# An antibody Fv against phenylacetate-coenzyme A ligase

The starting design is an antibody Fv set against a bacterial phenylacetate-coenzyme A ligase, or possibly one domain of it. All structures and binding outcomes here are computed predictions, not laboratory measurements.

Target: MFIIRGVNVFPSQIETALLSVEGTTANYNIVLYTEHGLDNVEVDVEVTEELFSDRVRSMESLQQRLTAAVESICGIRVRVKLVAPNTIQRSEGKARRVIDRRER

Starting design: VH: EVQLVESGGGLVQPGGSLRLSCVASGFTNSVDEMNWVRQAPGKGLEWLSYISRRGRKTYYADSVKGRFTISRDNAKNSMYLQMNSLRAEDTAVYYCVRDYFNLRGGVFELYADSWGQGTLVTVSS VL: DIVMTQSPLSLPVTPGEPASISCRSSQSLLYFGVNFLDWYLQKPGQSPQLLIYLASNRYSGVPDRFSGSGSGTDFTLKISRVEAEDVGVYYCMQSTDEDTFGQGTRLEIK

The predicted pose of the binder on its target:
């Protein structure tokens, strides 16, 4: 669990949202950062090889759908960053998928 | 350092068929998307077809859809264009083109940096 | 289909003088903060070669007298001082979905 703008966010909520949208692998990183004095979330999401082949327009649609899915489940708007297949290191446990870069 | 060599062009009658080949060297196929582009004599460049790096996705220009089929054999570093029901307007130099397409840290990298020398297809009675 | 329109289609230039080629797309090429617009040169008797990728990035080995600019729907290729080796046909191309080329601009020494 981490707190963003007073909202409790669980990594499992983000995962549930990502898995509700076709075109991604189960591989992602959650990056916490500070922008303009406010805490924010970026989710780095690995796309499938199939969707990667659909080029730029398909990826814009995917990014928008992922952003909406995370907002619907978690109650916060996040920045979704799409990454190529096999870019994200395969890791164990959901806690290792959170990278906290917030300035304190 | 990437080299593409087309072959299989020649003279063919209208309604005939040809198969073009493109052999690649100097790169891995894991990120390489491939295209066919043609240029009719004295005319501009026309994109014809695309194939994804694993061959699971293909796209065609309306002018060739249903008549041309793109394929690849990654074990041979080769790409093919099967051309059926050829017409006089298909007379052109045909190029194979490699696209580098990747997402590095969420930043798109896309450029067509390798073109073959071209192979001439002439469709004439 | 995205229509790419170049102007001029013919560009006679005195050696040593600047040249400018315009390319306009029928819809925006800006996605994820990047413009998916490339420039190619086809020298006489040769296959096309990449000059500028993603609107403004000079490809490896391309002289710095070539520069690209623009965003969205309007793009420009500039040559600060034209040399004899720059003769050929210049094409812009969009790469957001299926590739689409401009008509070409023939650059000639007058």
């Amino acid at each position: 669990m981490f707190i963003i703008r007073g909202v409790n966010v669980f990594p499992s909520q983000i995962e549930t949202a990502l898995l509700s949208v076709e075109g991604t692998t189960a591989n992602y990183n959650i990056v916490l950062y500070t922008e303009h004095g406010l805490d924010n979330v970026e989710v780095d999401v690995e796309v499938t090889e199939e969707l990667f082949s659909d080029r730029v327009r398909s990826m814009e649609s995917l990014q928008q759908r992922l952003t909406a899915a995370v907002e619907s489940i978690c109650g916060i708007r996040v920045r979704v960053k799409l990454v190529a297949p096999n870019t994200i290191q395969r890791s164990e446990g959901k806690a290792r998928r959170v990278i906290d870069r917030r300035e304190r | 350092e990437v080299q593409l060599v087309e072959s299989g062009g020649g003279l063919v009658q209208p309604g005939g068929s040809l198969r073009l080949s493109c052999v690649a060297s100097g790169f891995t196929n894991s990120v390489d998307e491939m295209n066919w582009v043609r240029q009719a004599p004295g005319k501009g460049l026309e994109w014809l077809s695309y194939i994804s790096r694993r061959g699971r996705k293909t796209y065609y220009a309306d002018s060739v859809k249903g008549r041309f089929t793109i394929s690849r054999d990654n074990a041979k570093n080769s790409m093919y264009l099967q051309m059926n029901s050829l017409r006089a307007e298909d007379t052109a130099v045909y190029y194979c083109v490699r696209d580098y397409f990747n997402l590095r840290g969420g930043v798109f990298e896309l450029y067509a940096d390798s073109w073959g020398q071209g192979t001439l297809v002439t469709v004439s009675s | 289909d995205i229509v790419m329109t170049q102007s001029p289609l013919s560009l006679p230039v005195t050696p040593g003088e600047p040249a400018s080629i315009s390319c306009r797309s029928s819809q925006s090429l800006l996605y994820f903060g990047v413009n998916f617009l490339d420039w190619y040169l086809q020298k006489p008797g040769q296959s096309p070669q990449l000059l500028i990728y993603l609107a403004s990035n000079r490809y490896s080995g391309v002289p710095d007298r070539f520069s690209g600019s623009g965003s969205g729907t309007d793009f420009t290729l500039k040559i600060s001082r034209v040399e004899a080796e720059d003769v050929g046909v210049y094409y812009c191309m969009q790469s957001t979905d299926e590739d689409t080329f401009g008509q070409g601009t023939r650059l000639e020494i007058k």

Numbering runs sequentially along each chain. Binder residues are labelled heavy or light; all others belong to the target.

The Fv straddles the F52–R55 loop and the following helix. In CDR-H2, heavy R53 and R54 form salt bridges with E49, and heavy K57 with D54. In CDR-H3, heavy F101, L103 and F108 gather around M59. Light Y31, F32 and F36 of CDR-L1 surround V56, while light D97 pairs with R57.

## Light Y31→R

With light Y31→R, predicted binding is essentially unchanged. The tyrosine lies against V56, R57 and E60; arginine keeps V56, loses R57 and forms a salt bridge with E60. The new charge pair may simply offset the lost packing. The starting design remains the running best.

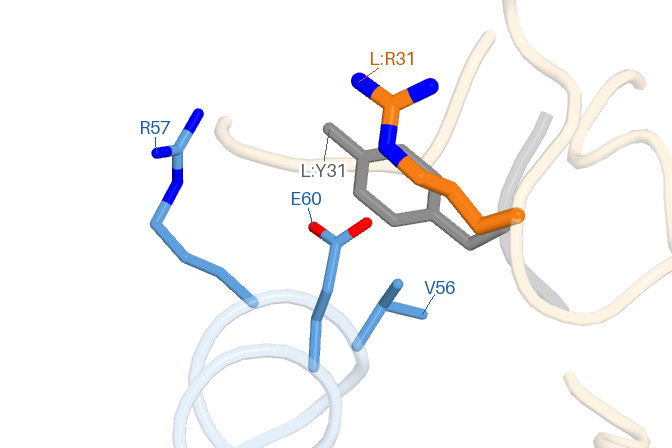
Light Y31→R beside V56, R57 and E60, with the old side chain gray, the new one orange and target residues blue. Only one of the repeated predictions is pictured each time, with dashes for its possible hydrogen bonds; the text follows the consensus of the predictions, so the two can differ.

## Heavy D99→L + light F36→Y + light D99→H

Heavy D99→L + light F36→Y + light D99→H improves the modelled interface. Neither aspartate engages the target firmly, whereas heavy L99 rests against D54 and light H99 hydrogen-bonds to it. Light Y36 keeps the V56 contact. Removing negative charges near D54 plausibly helps, though no mutation is tested alone. This design becomes the running best.

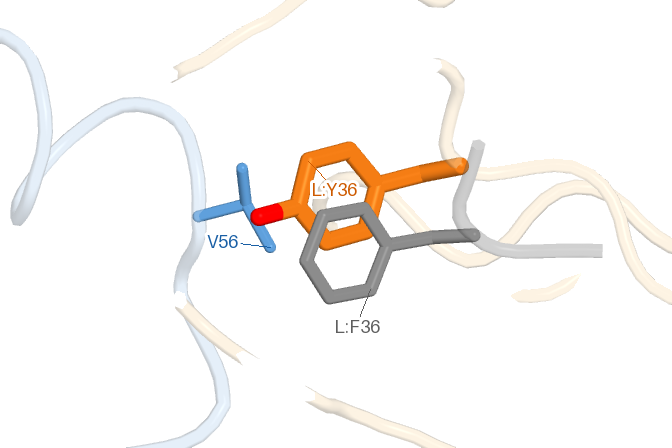
Light F36→Y next to V56.

## Heavy L110→F + light T96→S

Heavy L110→F + light T96→S is expected to give a weaker binder. The phenylalanine reaches V56 as well as D54, and light S96 extends its backbone hydrogen bonding from V56 to R57. However, heavy L103 loses L82 and heavy F108 loses D54, so the larger ring may unsettle CDR-H3. Neither mutation is kept.

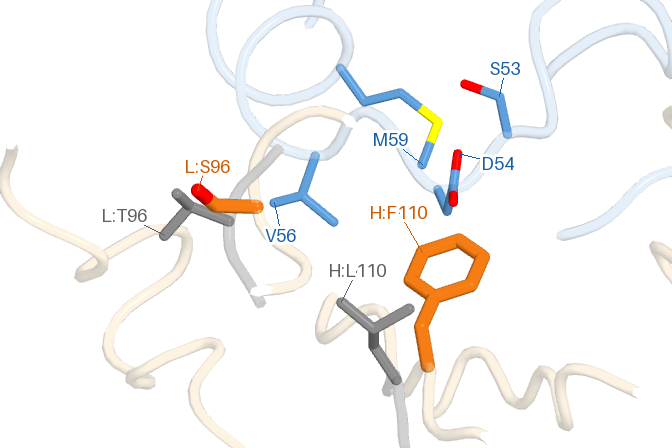
Light T96→S and heavy L110→F with S53, D54, V56 and M59.

## Heavy L103→S + heavy G106→D + light Y36→L

Predicted binding falls sharply with heavy L103→S + heavy G106→D + light Y36→L, and the Fv can no longer be placed reliably. In the running best, heavy L103 covers F52, L82, V83 and A84, heavy G106 grazes K81 and L82, and light Y36 meets V56. Serine probably covers that hydrophobic patch poorly, but any of the mutations could be responsible. All are dropped.

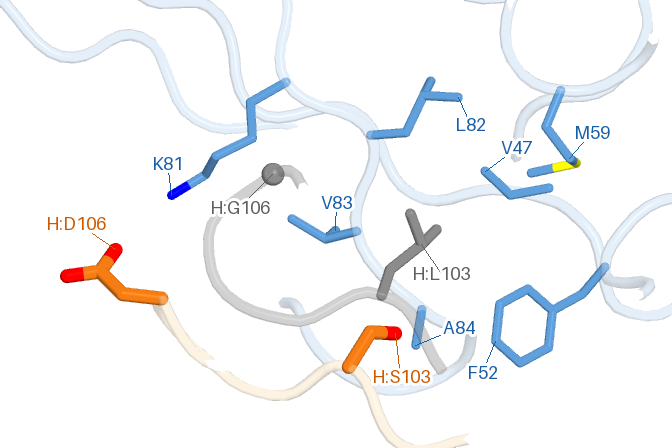
Heavy L103→S and heavy G106→D, overlaid on the earlier design's pose, near F52, M59 and K81–A84.

## Heavy L99→I

Heavy L99→I leaves predicted binding about where it was. Isoleucine only brushes D54, which leucine contacts steadily, so the exact shape here seems to matter little. Leucine stays.

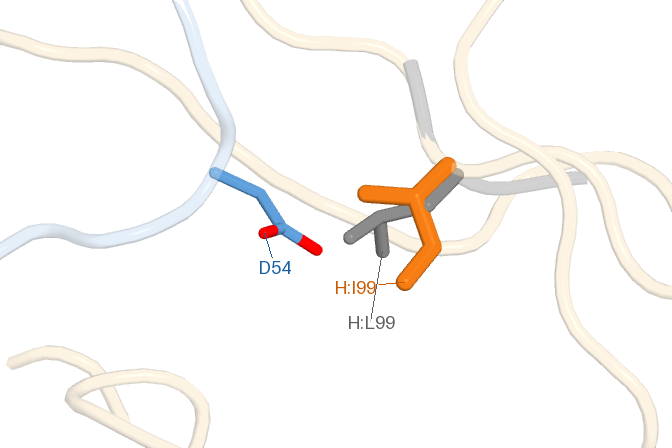
Heavy L99→I beside D54.

## Heavy F101→M

The modelled interface improves greatly with heavy F101→M. Methionine touches the same F52, S53 and D54 as phenylalanine, but its neighbors adjust: heavy Y50 shifts from R55 to S53 and D54, heavy L103 reaches M59, and heavy E33 no longer sits near the like-charged D54. A flexible, unbranched side chain may let the loops settle better than a rigid ring does. This is the new running best.

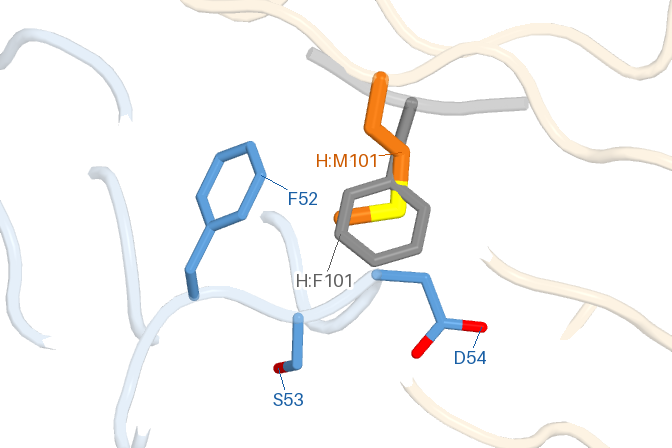
Heavy F101→M against F52, S53 and D54.

## Light Y36→N

Light Y36→N greatly reduces predicted binding and leaves the complex without a dependable pose. Tyrosine, like the original phenylalanine, lies against V56. The small, polar asparagine probably cannot replace a ring that covers this valine and may also support nearby loops. Tyrosine is retained.

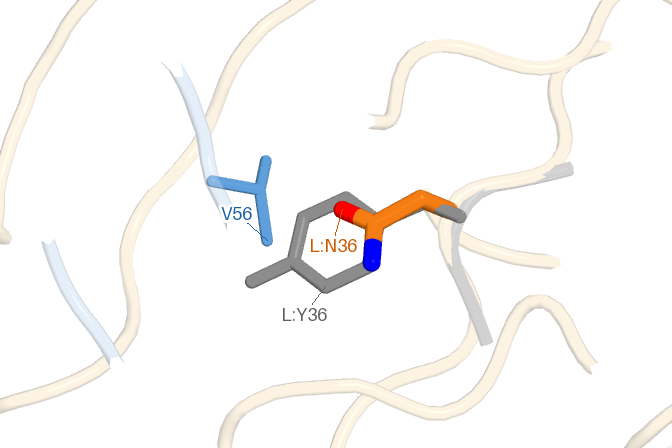
Light Y36→N near V56.

## Heavy L103→Y + heavy F108→I + light F32→Y

Heavy L103→Y + heavy F108→I + light F32→Y is expected to be a much weaker binder, with no trustworthy placement. The original residues all touch M59; heavy L103 and F108 also share F52, and heavy F108 and light F32 share V56. Reshaping this hydrophobic cluster from several sides likely spoils its fit. The running best stands.

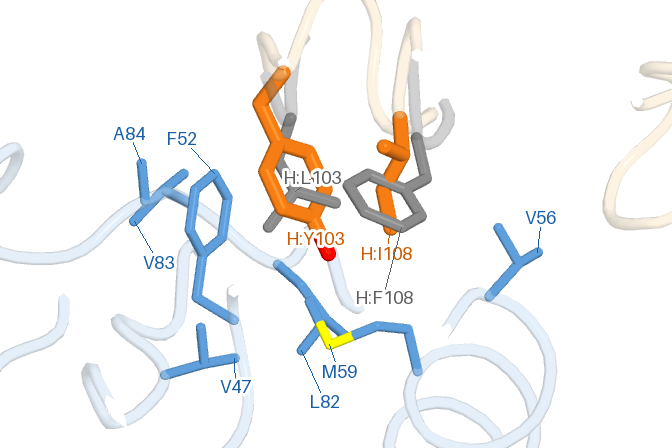
Heavy L103→Y and heavy F108→I among F52, V56, M59 and L82–A84.

## Light S95→D

Light S95→D makes no appreciable difference to predicted binding. Both side chains lie at the fringe of D54 and V56, perhaps too far away for the charge to matter. Light D97 gains a hydrogen bond to the R57 backbone without evident benefit, and serine is kept.

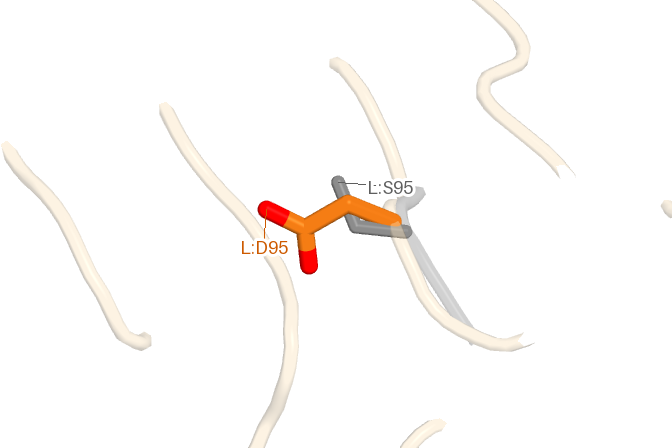
Light S95→D, with no target residue close enough to be drawn.

## Heavy G105→Y + heavy L110→V + light Y36→K

Under heavy G105→Y + heavy L110→V + light Y36→K, the modelled interface deteriorates severely. Where glycine only skims K81, heavy Y105 reaches D44 and V83, and CDR-H3 gains backbone hydrogen bonds to L82 and A84. Heavy V110 still touches D54, and light K36 still touches V56. Meanwhile heavy L103 loses M59 and heavy Y50 loses S53. The contacts do not explain so large a decline, though losing the light Y36 ring is a suspect. None is carried forward.

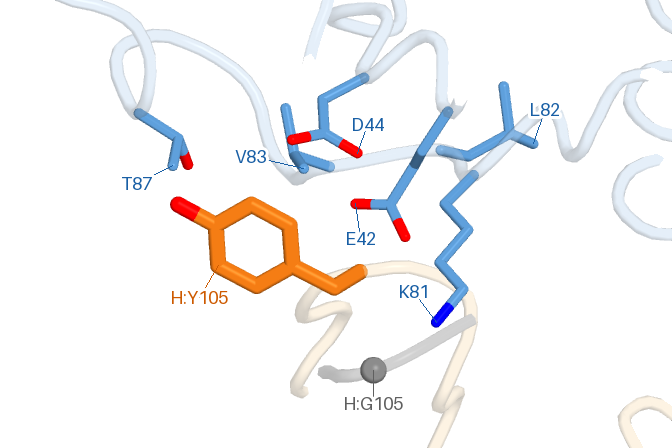
Heavy G105→Y with E42, D44, K81–V83 and T87.

## Heavy L103→F + light Y36→S

Heavy L103→F + light Y36→S also reduces predicted binding drastically, leaving the pose uncertain. Phenylalanine may be too bulky for the leucine's place among F52, M59, L82 and V83. Yet serine, like asparagine, removes the ring beside V56, which could suffice by itself. Both are discarded.

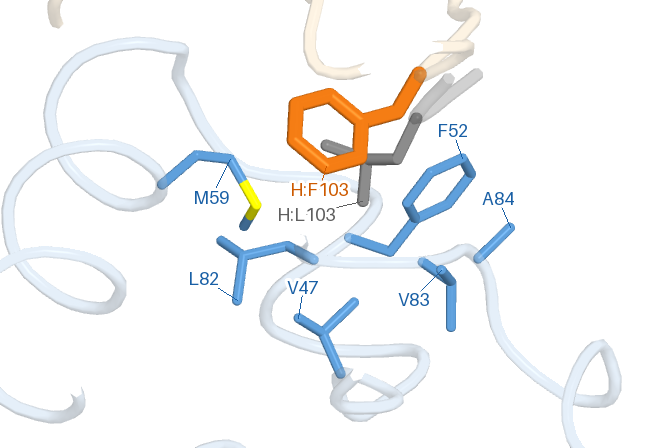
Heavy L103→F near F52, M59 and L82–A84.

## Heavy M101→V + light Y31→D + light F32→G

A far weaker binder is expected from heavy M101→V + light Y31→D + light F32→G, for which no credible pose emerges. Valine shortens the side chain facing F52–D54, aspartate brings negative charge toward E60, and glycine removes a ring spanning V56, M59, E60 and Q63. Each could be costly, and the running best is unchanged.

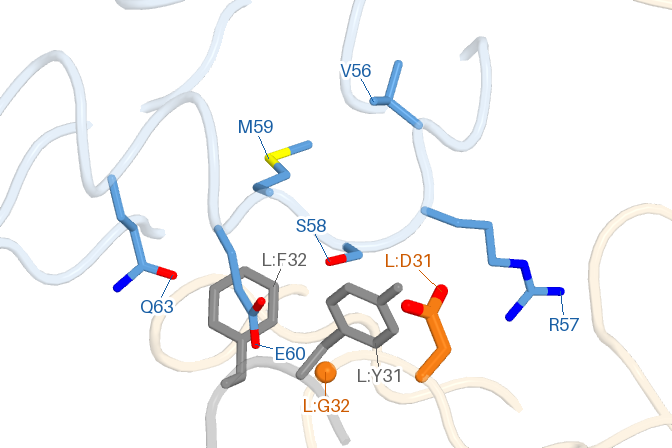
Light F32→G and light Y31→D along V56–E60 and Q63.

## Heavy R54→S + light F32→L

Predicted binding is reduced by heavy R54→S + light F32→L. Serine gives up the arginine's salt bridge with E49. Leucine preserves the contacts with M59, E60 and Q63 but misses V56. Either loss could account for the decline, and neither mutation is kept.

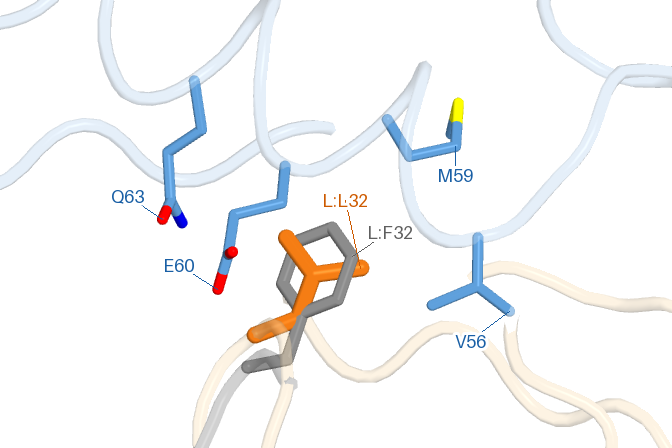
Light F32→L facing V56, M59, E60 and Q63.

## Heavy E33→S + light E98→G

With heavy E33→S + light E98→G, predicted binding is improved. The glutamates are only marginally in contact, heavy E33 with F52 and light E98 with R55, and their replacements add no direct interaction. Elsewhere, heavy R53 regains its salt bridge with E49 and light Q27 hydrogen-bonds to R57. Shedding negative charge near the acidic E49 and D54 may help, as may glycine's flexibility. The pair enters the running best.

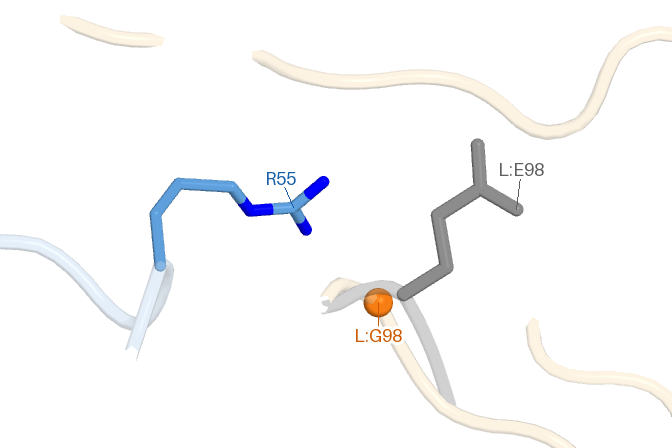
Light E98→G near R55.

## Heavy F108→Y + light Y31→L + light F32→L

The modelled interface deteriorates with heavy F108→Y + light Y31→L + light F32→L. Heavy Y108 adds a hydrogen bond to the S53 backbone, but heavy L99, M101 and L110 all lose D54. Light L31 forfeits the tyrosine's hydrogen bond to R57, while light L32 loses V56 and the backbone hydrogen bond to E60. These losses apparently outweigh the gain, and the mutations are set aside.

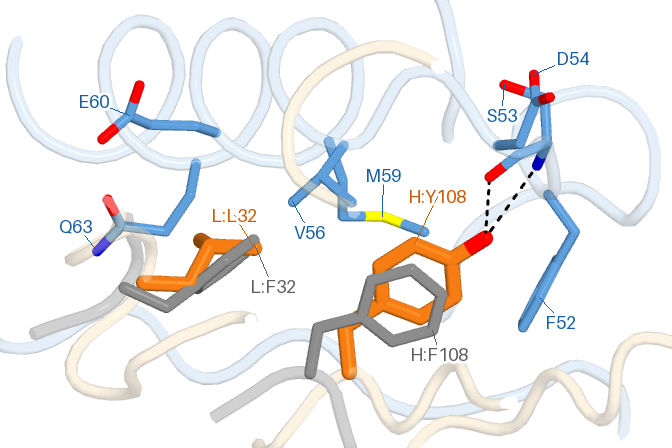
Heavy F108→Y and light F32→L around F52–D54, V56, M59, E60 and Q63.

## What the predictions favor

The best design overall carries heavy E33→S, D99→L and F101→M with light F36→Y, E98→G and D99→H. Its interface is modelled with confidence, and it is expected to bind much more strongly than the starting design.

Final design: VH: EVQLVESGGGLVQPGGSLRLSCVASGFTNSVDSMNWVRQAPGKGLEWLSYISRRGRKTYYADSVKGRFTISRDNAKNSMYLQMNSLRAEDTAVYYCVRLYMNLRGGVFELYADSWGQGTLVTVSS VL: DIVMTQSPLSLPVTPGEPASISCRSSQSLLYFGVNYLDWYLQKPGQSPQLLIYLASNRYSGVPDRFSGSGSGTDFTLKISRVEAEDVGVYYCMQSTDGHTFGQGTRLEIK

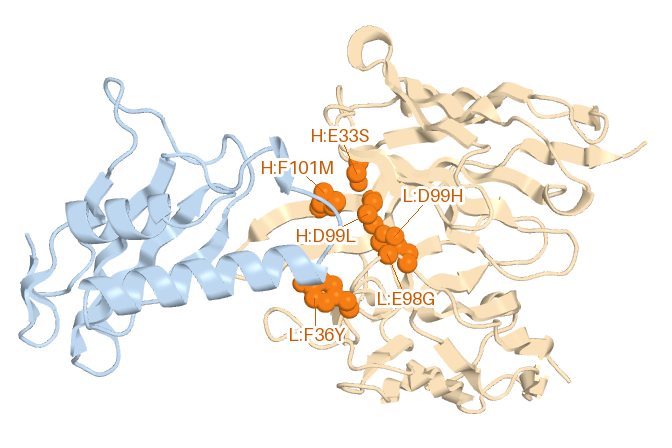
The final complex, with the target pale blue, the binder pale orange and side chains that differ from the start as orange spheres.

The predictions favor close hydrophobic cover over F52, V56 and M59. The clearest single-position preferences are flexible methionine at heavy 101 and an aromatic ring at light 36. Heavy L103, heavy F108 and light F32 complete the cluster and are best preserved, although they change only alongside other mutations.

Around this core, the favored design offers CDR-H2 arginines to E49 and E50, heavy L99 and light H99 to D54, and hydrogen bonds from light Q27, Y31 and T96 to R57. The predictions argue against small polar replacements in the core and, more tentatively, against unpaired acidic side chains near the F52–R55 loop and new contacts gained at the expense of established packing.